# Designing an antibody Fv against a CdiA-CT RNase A domain

The target is a bacterial CdiA-CT RNase A domain-containing protein from Actinomycetes.

Target sequence: MLAGKTPVLVHNSNCNLAQHEAAGGHAIARLVGKTDAELAARNIRYSSTFTDLAAAERATGGNLAANQGQVSQWLSGNGRRLVINGPMSAADGRVYERATQSILSPSGVTTVLQRNPSMPNGYHIVTSYPSP

Starting Fv, numbered sequentially along each chain: VH: DVQLQESGPSLVKPSQTLSLTCSVTGDSISSGIWSWIRKFPGNRLEYMGYVYDDDLIYYNPSLKSRISITRDTSKNQYYLDLNSVTTEDTATYYCANHHGDYWGQGTLVTVSA VL: DIVLTQSPATLSVTPGNSVSLSCRASQSVGKNLHWYQQKSHESPRLLIKYASILESGIPSRFSGSGSGTDFTLSINSVETEDFGMYFCQQDYQQPYTFGGGTKLEIK

The two are predicted to dock like this:
Amino acid sequence: MLAGKTPVLVHNSNCNLAQHEAAGGHAIARLVGKTDAELAARNIRYSSTFTDLAAAERATGGNLAANQGQVSQWLSGNGRRLVINGPMSAADGRVYERATQSILSPSGVTTVLQRNPSMPNGYHIVTSYPSP
Amino acid sequence: DVQLQESGPSLVKPSQTLSLTCSVTGDSISSGIWSWIRKFPGNRLEYMGYVYDDDLIYYNPSLKSRISITRDTSKNQYYLDLNSVTTEDTATYYCANHHGDYWGQGTLVTVSA
Amino acid sequence: DIVLTQSPATLSVTPGNSVSLSCRASQSVGKNLHWYQQKSHESPRLLIKYASILESGIPSRFSGSGSGTDFTLSINSVETEDFGMYFCQQDYQQPYTFGGGTKLEIK
Repeated sequence: MLAGKTPVLVHNSNCNLAQHEAAGGHAIARLVGKTDAELAARNIRYSSTFTDLAAAERATGGNLAANQGQVSQWLSGNGRRLVINGPMSAADGRVYERATQSILSPSGVTTVLQRNPSMPNGYHIVTSYPSP
Repeated sequence: DVQLQESGPSLVKPSQTLSLTCSVTGDSISSGIWSWIRKFPGNRLEYMGYVYDDDLIYYNPSLKSRISITRDTSKNQYYLDLNSVTTEDTATYYCANHHGDYWGQGTLVTVSA
Repeated sequence: DIVLTQSPATLSVTPGNSVSLSCRASQSVGKNLHWYQQKSHESPRLLIKYASILESGIPSRFSGSGSGTDFTLSINSVETEDFGMYFCQQDYQQPYTFGGGTKLEIK
């Protein structure tokens, strides 16, 4: 359990996305705070955004915590990247569905990790995004 | 709107390579995660692997020495190659997105001398 | 490997009745358990994700519950289009695995 800055339960202290972005990640630049017009312009079936950086860090941190077994197993091996999926708060993001031109609440978050020995926990977050 | 379609041979001889193509229309494969799943006679499903980009490819360890999954974003296609097949590789092969919300129709591949 | 054991293997039901299908994992998968339906001559269709979240477009008579090792798919008032195979699938730990399936058939 934890205590974070504002009393939300502390999930994963590794979820400083700016630090991961500096190590080579793209989550902030690509998937935080996008407008509905920016989402629609991607012209793919589902495009998504976290509402803000705090939402991205909550959802991504939650995903890491929920999947700690899979991440630990992966770190013990030699694979370069790992994808993990987990539930997230619907309030922390939006998913644009091209077929209906409508906004859906996300059900989950998809996070891609890359092995990186120079990071404290041995990986950095390549990307993280809400999924429908 | 979005369709995945498997294509390739329906009959492959033992020891050959099974090669399948998944053609995707209505969505771009360049930013998604794309999977191959197969269903054996008797209704057993096996997750074979997936591709995200050239640096994130997963293979089921039971297949790791024989399987290759690749993609061509300019054609919006991704591929399965399974080497050194035996009759135990007879199955219906599906392409699907990683989240599982859309699938191809499936293609039956029989491995027989 | 995480083994998912589905029971019963076959479930015969009269349309209008309600059923529950079980999926038990050999070790905890948290909430990373998903349910698929596959009708004859069709591809699998995602029904429930993360144990209890209904996929868009799936009728509300479907619901899911559970976490850890014990999961249930429930169908209230089975309709004729619901007959077919049901599979659970976990993506908590590689290799990702499916259950052996439950066949839902008309009584």

Every structure and effect described here comes from computer prediction, not measurement.

## Round 1: heavy-chain Asp55→Arg

Asp55 rests against target Arg80 and Arg81, forming a salt bridge with Arg80. Does arginine here compromise predicted binding?

No, it roughly matches the parent sequence, which is kept. The new arginine lies against both target arginines despite their like charge, suggesting that the salt bridge contributes little.

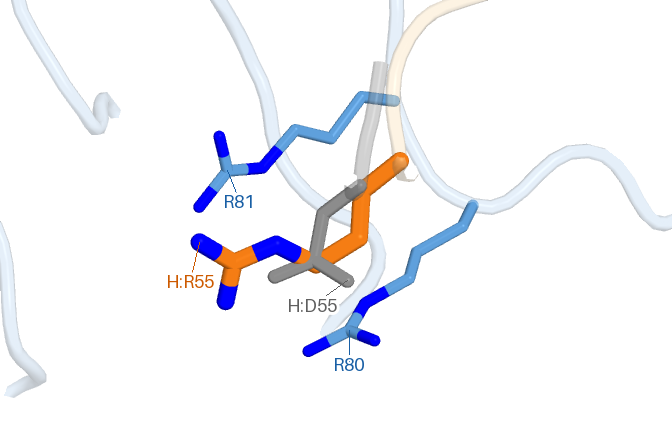
Heavy-chain Asp55→Arg beside target Arg80 and Arg81, with the old side chain gray, the new one orange and target residues blue. Only one of the repeated predictions is pictured each time, with dashes for its possible hydrogen bonds; a bond that most other predictions lack is treated as absent in the text.

## Round 2: heavy-chain Asp55→Trp, light-chain Asn32→Ala and Tyr50→Ile

Asp55 pairs with target Arg80, Asn32 hydrogen-bonds to the backbone of target Asn85, and Tyr50 covers target Asn85, Gly86 and Pro87. Are these replacements good or bad for predicted binding?

Very bad, and no reliable docked structure emerges. Losing a hydrogen bond and an aromatic ring along one strand could explain this, but the replacements cannot be judged separately.

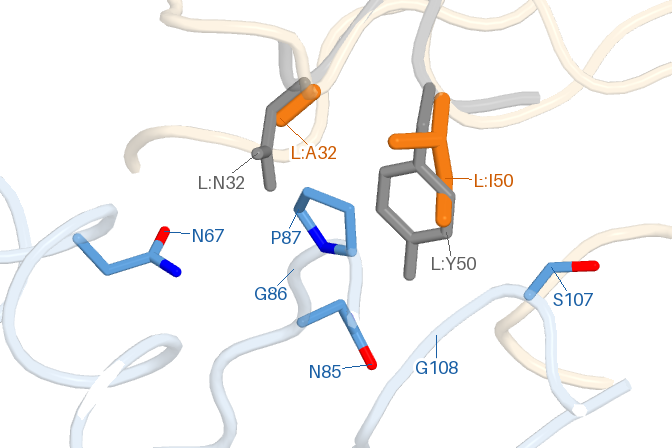
Light-chain Tyr50→Ile and Asn32→Ala, overlaid on the earlier pose near target Asn85, Gly86 and Pro87.

## Round 3: light-chain Tyr50→Asp

What consequence does replacing only this tyrosine, which spans target Asn85 to Pro87, have for binding?

Predicted binding becomes much weaker, and the Fv's placement is uncertain. Glycine and proline offer a surface suited to a flat ring, which a short, charged aspartate probably cannot cover.

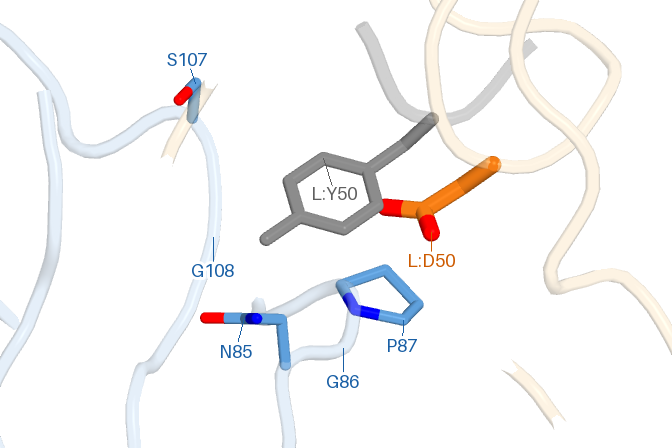
Light-chain Tyr50→Asp near target Asn85, Gly86 and Pro87.

## Round 4: heavy-chain Leu56→Arg, light-chain Tyr50→Glu and Tyr92→Met

Leu56 touches target Arg81, Leu82 and Val112, and Tyr50 covers target Asn85 to Pro87. Tyr92 touches target Gly69, and its backbone hydrogen-bonds to target Gln70. Does this trio compromise predicted binding?

Yes, severely, leaving no trustworthy complex. Losing Tyr50 may be enough, given round 3, though arginine beside target Arg81 could also hurt.

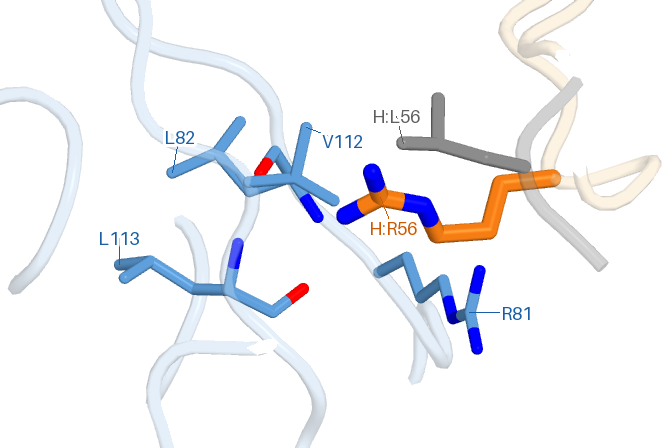
Heavy-chain Leu56→Arg, overlaid on the earlier pose near target Arg81, Leu82 and Val112.

## Round 5: light-chain Lys49→Tyr

This framework lysine touches target Ser107 and hydrogen-bonds to the backbone of target Pro132. Is tyrosine good or bad for predicted binding?

Very bad, with no dependable docking. A rigid, uncharged ring may fit poorly where a flexible amine reaches the end of the target chain.

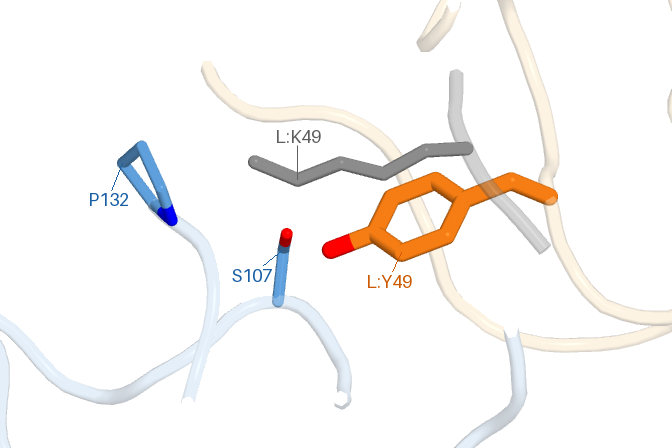
Light-chain Lys49→Tyr near target Ser107 and Pro132.

## Round 6: light-chain Lys49→Thr

What happens if the same lysine, bridging target Ser107 and Pro132, becomes a small threonine?

Predicted binding becomes far weaker, again without a settled arrangement. Bulk alone cannot explain both results, so lysine's flexible reach or positive charge probably matters.

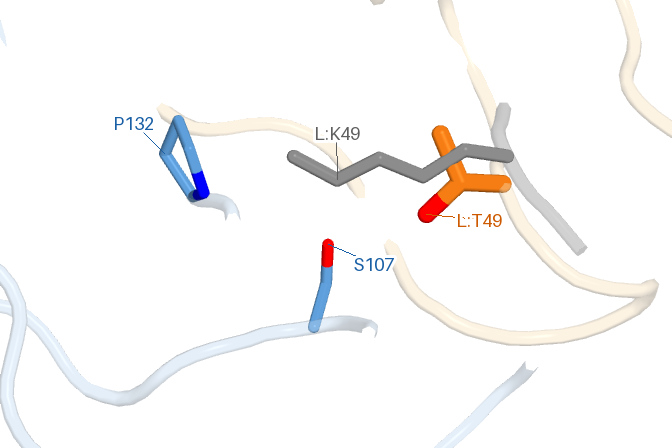
Light-chain Lys49→Thr near target Ser107 and Pro132.

## Round 7: heavy-chain Leu56→Ala

Leu56 lies against target Arg81, Leu82 and Val112. Does trimming it compromise predicted binding?

No, it is an improvement, and this becomes the parent sequence. Alanine touches only Arg81, but heavy-chain Tyr52 now meets target Val83 and Val112, and heavy-chain Asp55 forms a backbone-to-backbone hydrogen bond with Arg81. The smaller residue seems to let the loop settle closer, outweighing contacts lost with target Thr110 and Gln73.

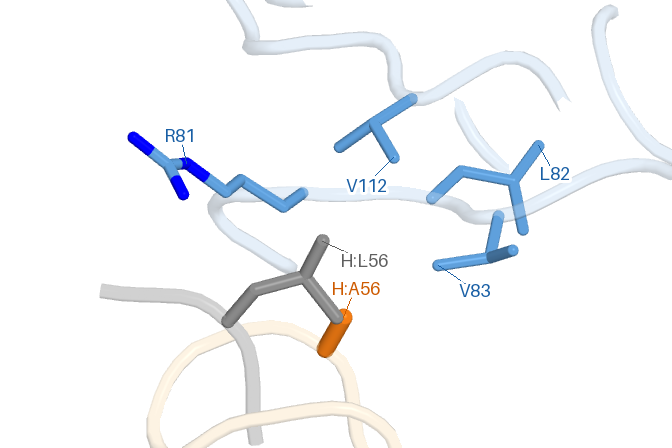
Heavy-chain Leu56→Ala near target Arg81, Leu82, Val83 and Val112.

## Round 8: heavy-chain Tyr52→Lys

Tyr52 now leans on target Val83 and Val112. Is lysine good or bad for predicted binding?

Very bad, and the complex cannot be modelled with confidence. The two valines form a nonpolar patch that likely suits a ring better than a charge.

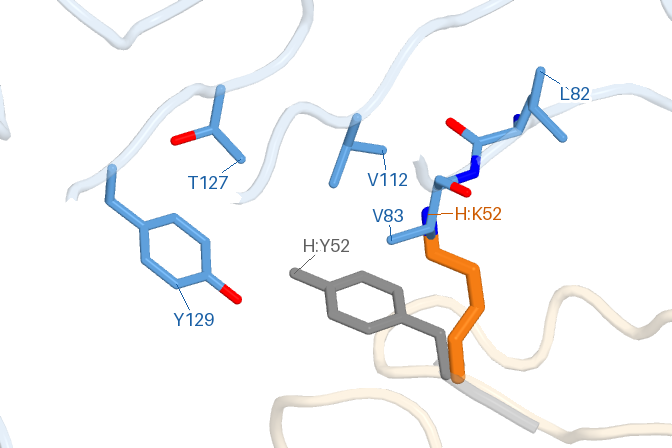
Heavy-chain Tyr52→Lys, overlaid on the earlier pose near target Val83 and Val112.

## Round 9: heavy-chain Asp53→Glu

Asp53 forms a salt bridge with target Arg81. What does lengthening the acid do?

Predicted binding is essentially unchanged, and the parent sequence stays. Glutamate keeps the bridge, although heavy-chain Asp55 loses its backbone bond to Arg81. The flexible arginine apparently accommodates either length.

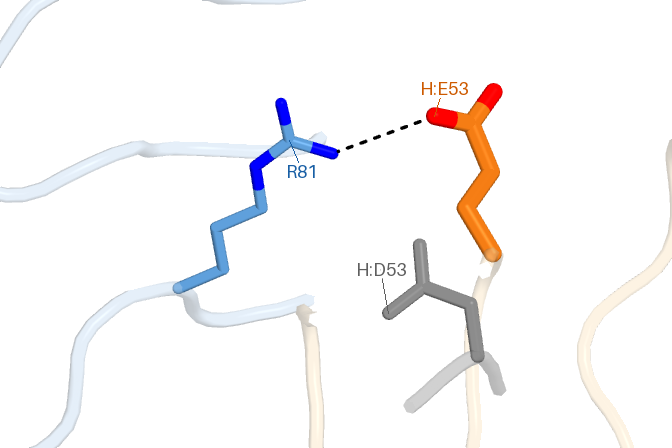
Heavy-chain Asp53→Glu beside target Arg81.

## Round 10: heavy-chain Tyr50→Trp and Ala56→Gln, light-chain Tyr96→Thr

Heavy-chain Tyr50 hydrogen-bonds to the backbone of target Val83, Ala56 touches target Arg81, and Tyr96 hydrogen-bonds to target Gln70. Do these replacements compromise predicted binding?

Yes, greatly, and no convincing pose remains. Two tyrosine hydroxyls disappear and bulk returns to position 56, any of which might be responsible.

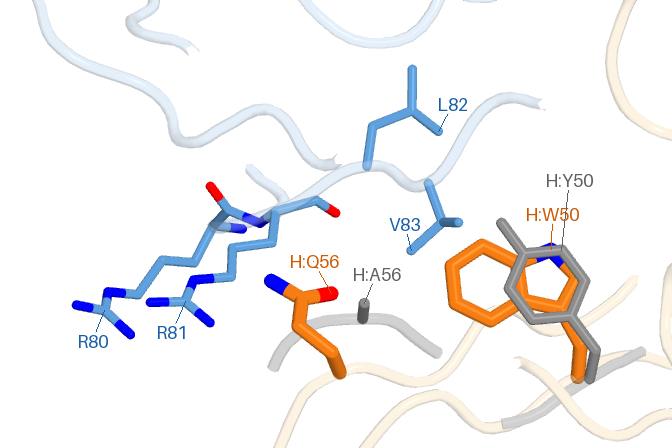
Heavy-chain Ala56→Gln and Tyr50→Trp, overlaid on the earlier pose near target Arg81 and Val83.

## Round 11: heavy-chain Tyr102→Phe, light-chain Tyr50→Leu and Tyr92→Lys

Tyr102 grazes target Arg45 and Tyr46. Tyr50 covers target Asn85 to Pro87, bonding to the Gly86 backbone, while Tyr92 hydrogen-bonds with target Gly69 and Gln70. Is this set good or bad for predicted binding?

Very bad. Phenylalanine meets Arg45, and lysine bonds with target Ala66 and Gln70, but leucine touches only Gly86. That shrunken contact is the likeliest cause, since every variant lacking light-chain Tyr50 has fared poorly.

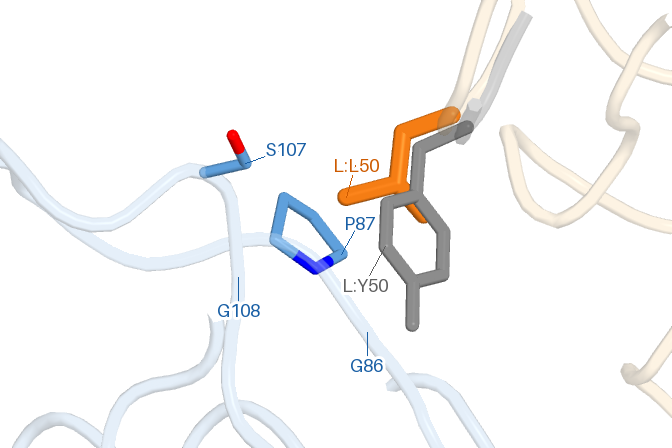
Light-chain Tyr50→Leu near target Gly86 and Pro87, with the old binder overlaid on the new pose.

## Round 12: heavy-chain Asp55→Tyr and Tyr102→Glu, light-chain Asp91→Asn

Asp55 engages target Arg80 and Arg81, Tyr102 brushes target Arg45 and Tyr46, and the Asp91 backbone bonds to target Gln70. What consequence do these replacements have?

Predicted binding becomes stronger, and all three enter the parent sequence. Tyr55 lies against both arginines, Glu102 forms a salt bridge with Arg45, and Asn91 makes only glancing contact. Heavy-chain Asp1 also pairs with target Arg98. Rings and acids both suit arginine, so either may help, but no replacement is isolated.

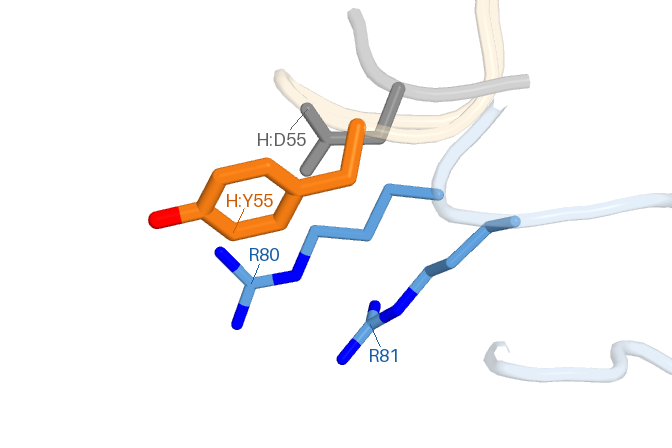
Heavy-chain Asp55→Tyr beside target Arg80 and Arg81.

## Round 13: light-chain Tyr92→Lys

Tyr92 now touches target Ala66 and Asn67 and hydrogen-bonds with target Gly69 and Gln70. Does lysine alone compromise predicted binding?

No, it about matches the parent sequence and is not adopted. Lysine bonds to the Ala66 backbone and keeps the main-chain bond to Gln70, which may explain the tolerance. Bonds gained at target Asn85 may offset those lost at target Arg98 and Pro132.

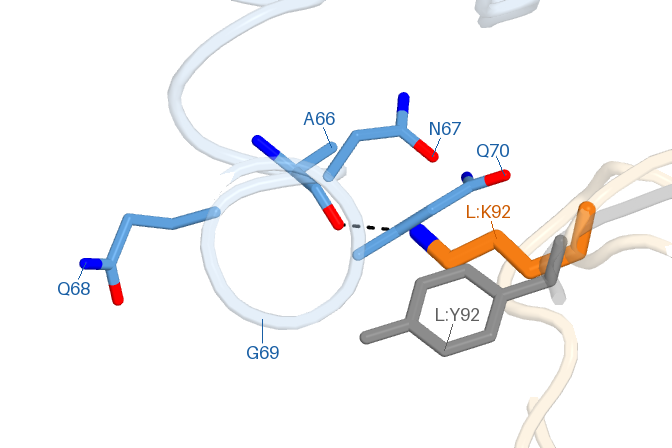
Light-chain Tyr92→Lys near target Ala66, Asn67, Gly69 and Gln70.

## Round 14: heavy-chain Ser31→Asp and Tyr52→Gln, light-chain Asn32→His

Ser31 touches target Ile44, Tyr52 rests on target Val112, and Asn32 bonds to the target Asn85 backbone. Are these replacements good or bad for predicted binding?

Very bad. Aspartate still touches Ile44, and histidine keeps the Asn85 bond while adding one to target Asn67. However, glutamine scarcely reaches target Val83 and Val112, and light-chain Tyr50 loses contact with target Ser107 and Gly108. The missing Tyr52 ring is a plausible cause, echoing round 8.

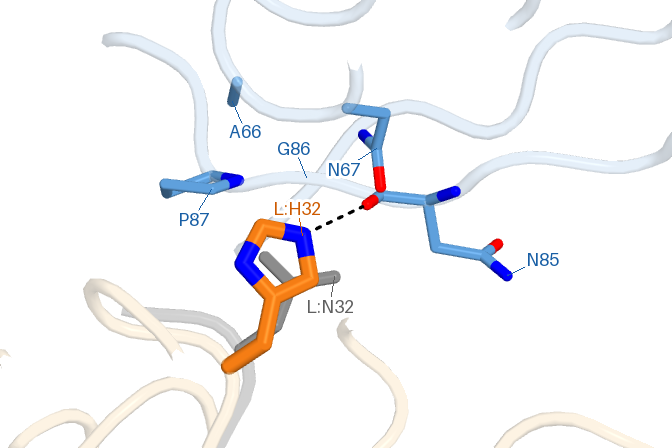
Light-chain Asn32→His near target Ala66, Asn67 and Asn85.

## Round 15: heavy-chain Glu102→Met, light-chain Tyr92→Lys and Gln93→Trp

Glu102 pairs with target Arg45, Tyr92 lies along target Ala66 to Gln70, and Gln93 skims target Gln70 and Gln73. What does this combination do?

Predicted binding becomes stronger, giving a new parent sequence. Tryptophan covers target Gly69 and Gln70, and lysine bonds as in round 13. Methionine rests on Arg45, which now pairs with heavy-chain Asp1, while heavy-chain His99 and Asp101 reach target Tyr46. Since lysine alone changes little, the gain may come from tryptophan's broad surface, methionine's packing or both.

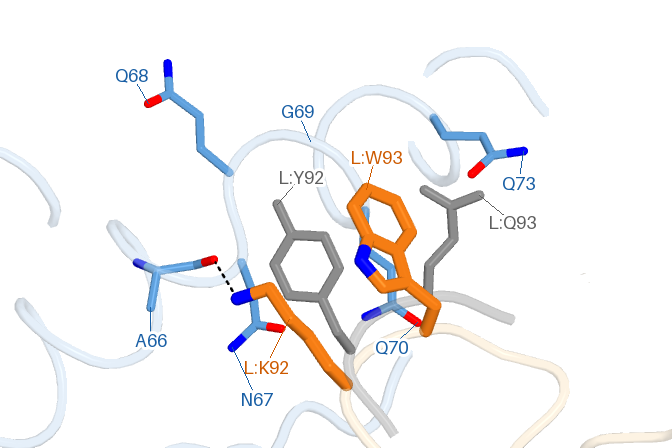
Light-chain Tyr92→Lys and Gln93→Trp near target Ala66, Gly69, Gln70 and Gln73.

## Round 16: heavy-chain Ser31→Val, Tyr55→Asp and His98→Ile

Ser31 touches target Ile44, Tyr55 lies against target Arg80 and Arg81, and His98 hydrogen-bonds to target Asn85. Do these replacements compromise predicted binding?

No, they roughly match the parent sequence, which is retained. All three new residues make only faint contact. Heavy-chain His99 shifts from target Tyr46 and Pro132 to target Thr110 and Tyr129, perhaps compensating.

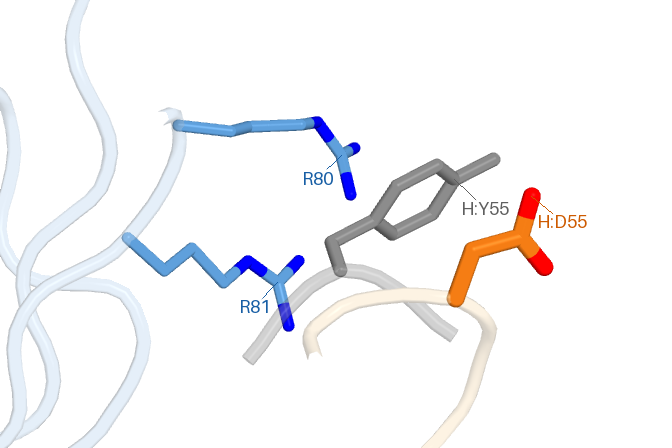
Heavy-chain Tyr55→Asp near target Arg80 and Arg81.

## What the target wants from a binder

The best design comes from round 15, with a confidently modelled interface and much stronger predicted binding than the start. It carries heavy-chain Asp55→Tyr, Leu56→Ala and Tyr102→Met, and light-chain Asp91→Asn, Tyr92→Lys and Gln93→Trp.

Final sequence: VH: DVQLQESGPSLVKPSQTLSLTCSVTGDSISSGIWSWIRKFPGNRLEYMGYVYDDYAIYYNPSLKSRISITRDTSKNQYYLDLNSVTTEDTATYYCANHHGDMWGQGTLVTVSA VL: DIVLTQSPATLSVTPGNSVSLSCRASQSVGKNLHWYQQKSHESPRLLIKYASILESGIPSRFSGSGSGTDFTLSINSVETEDFGMYFCQQNKWQPYTFGGGTKLEIK

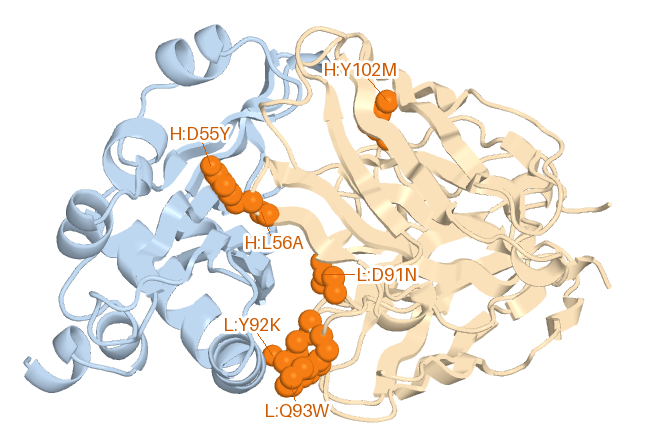
The final complex, with the target pale blue, the binder pale orange and side chains that differ from the start as orange spheres.

The predictions favor three anchors: light-chain Tyr50 over target Gly86 and Pro87, light-chain Lys49 beside target Ser107 and Pro132, and heavy-chain Tyr52 against target Val112. They also favor a small residue at heavy-chain 56, and accept either acid at heavy-chain 53 facing target Arg81.

The best design also offers heavy-chain acids to target Arg45 and Arg98, hydrogen bonds to target Asn85, and light-chain Trp93 to target Gly69 and Gln70, though their individual value is untested. Heavy-chain 55 and light-chain 92 appear tolerant of varied side chains.

Above all, the predictions argue against trading either anchoring tyrosine for a nonaromatic residue, or giving up the long, charged side chain of light-chain Lys49.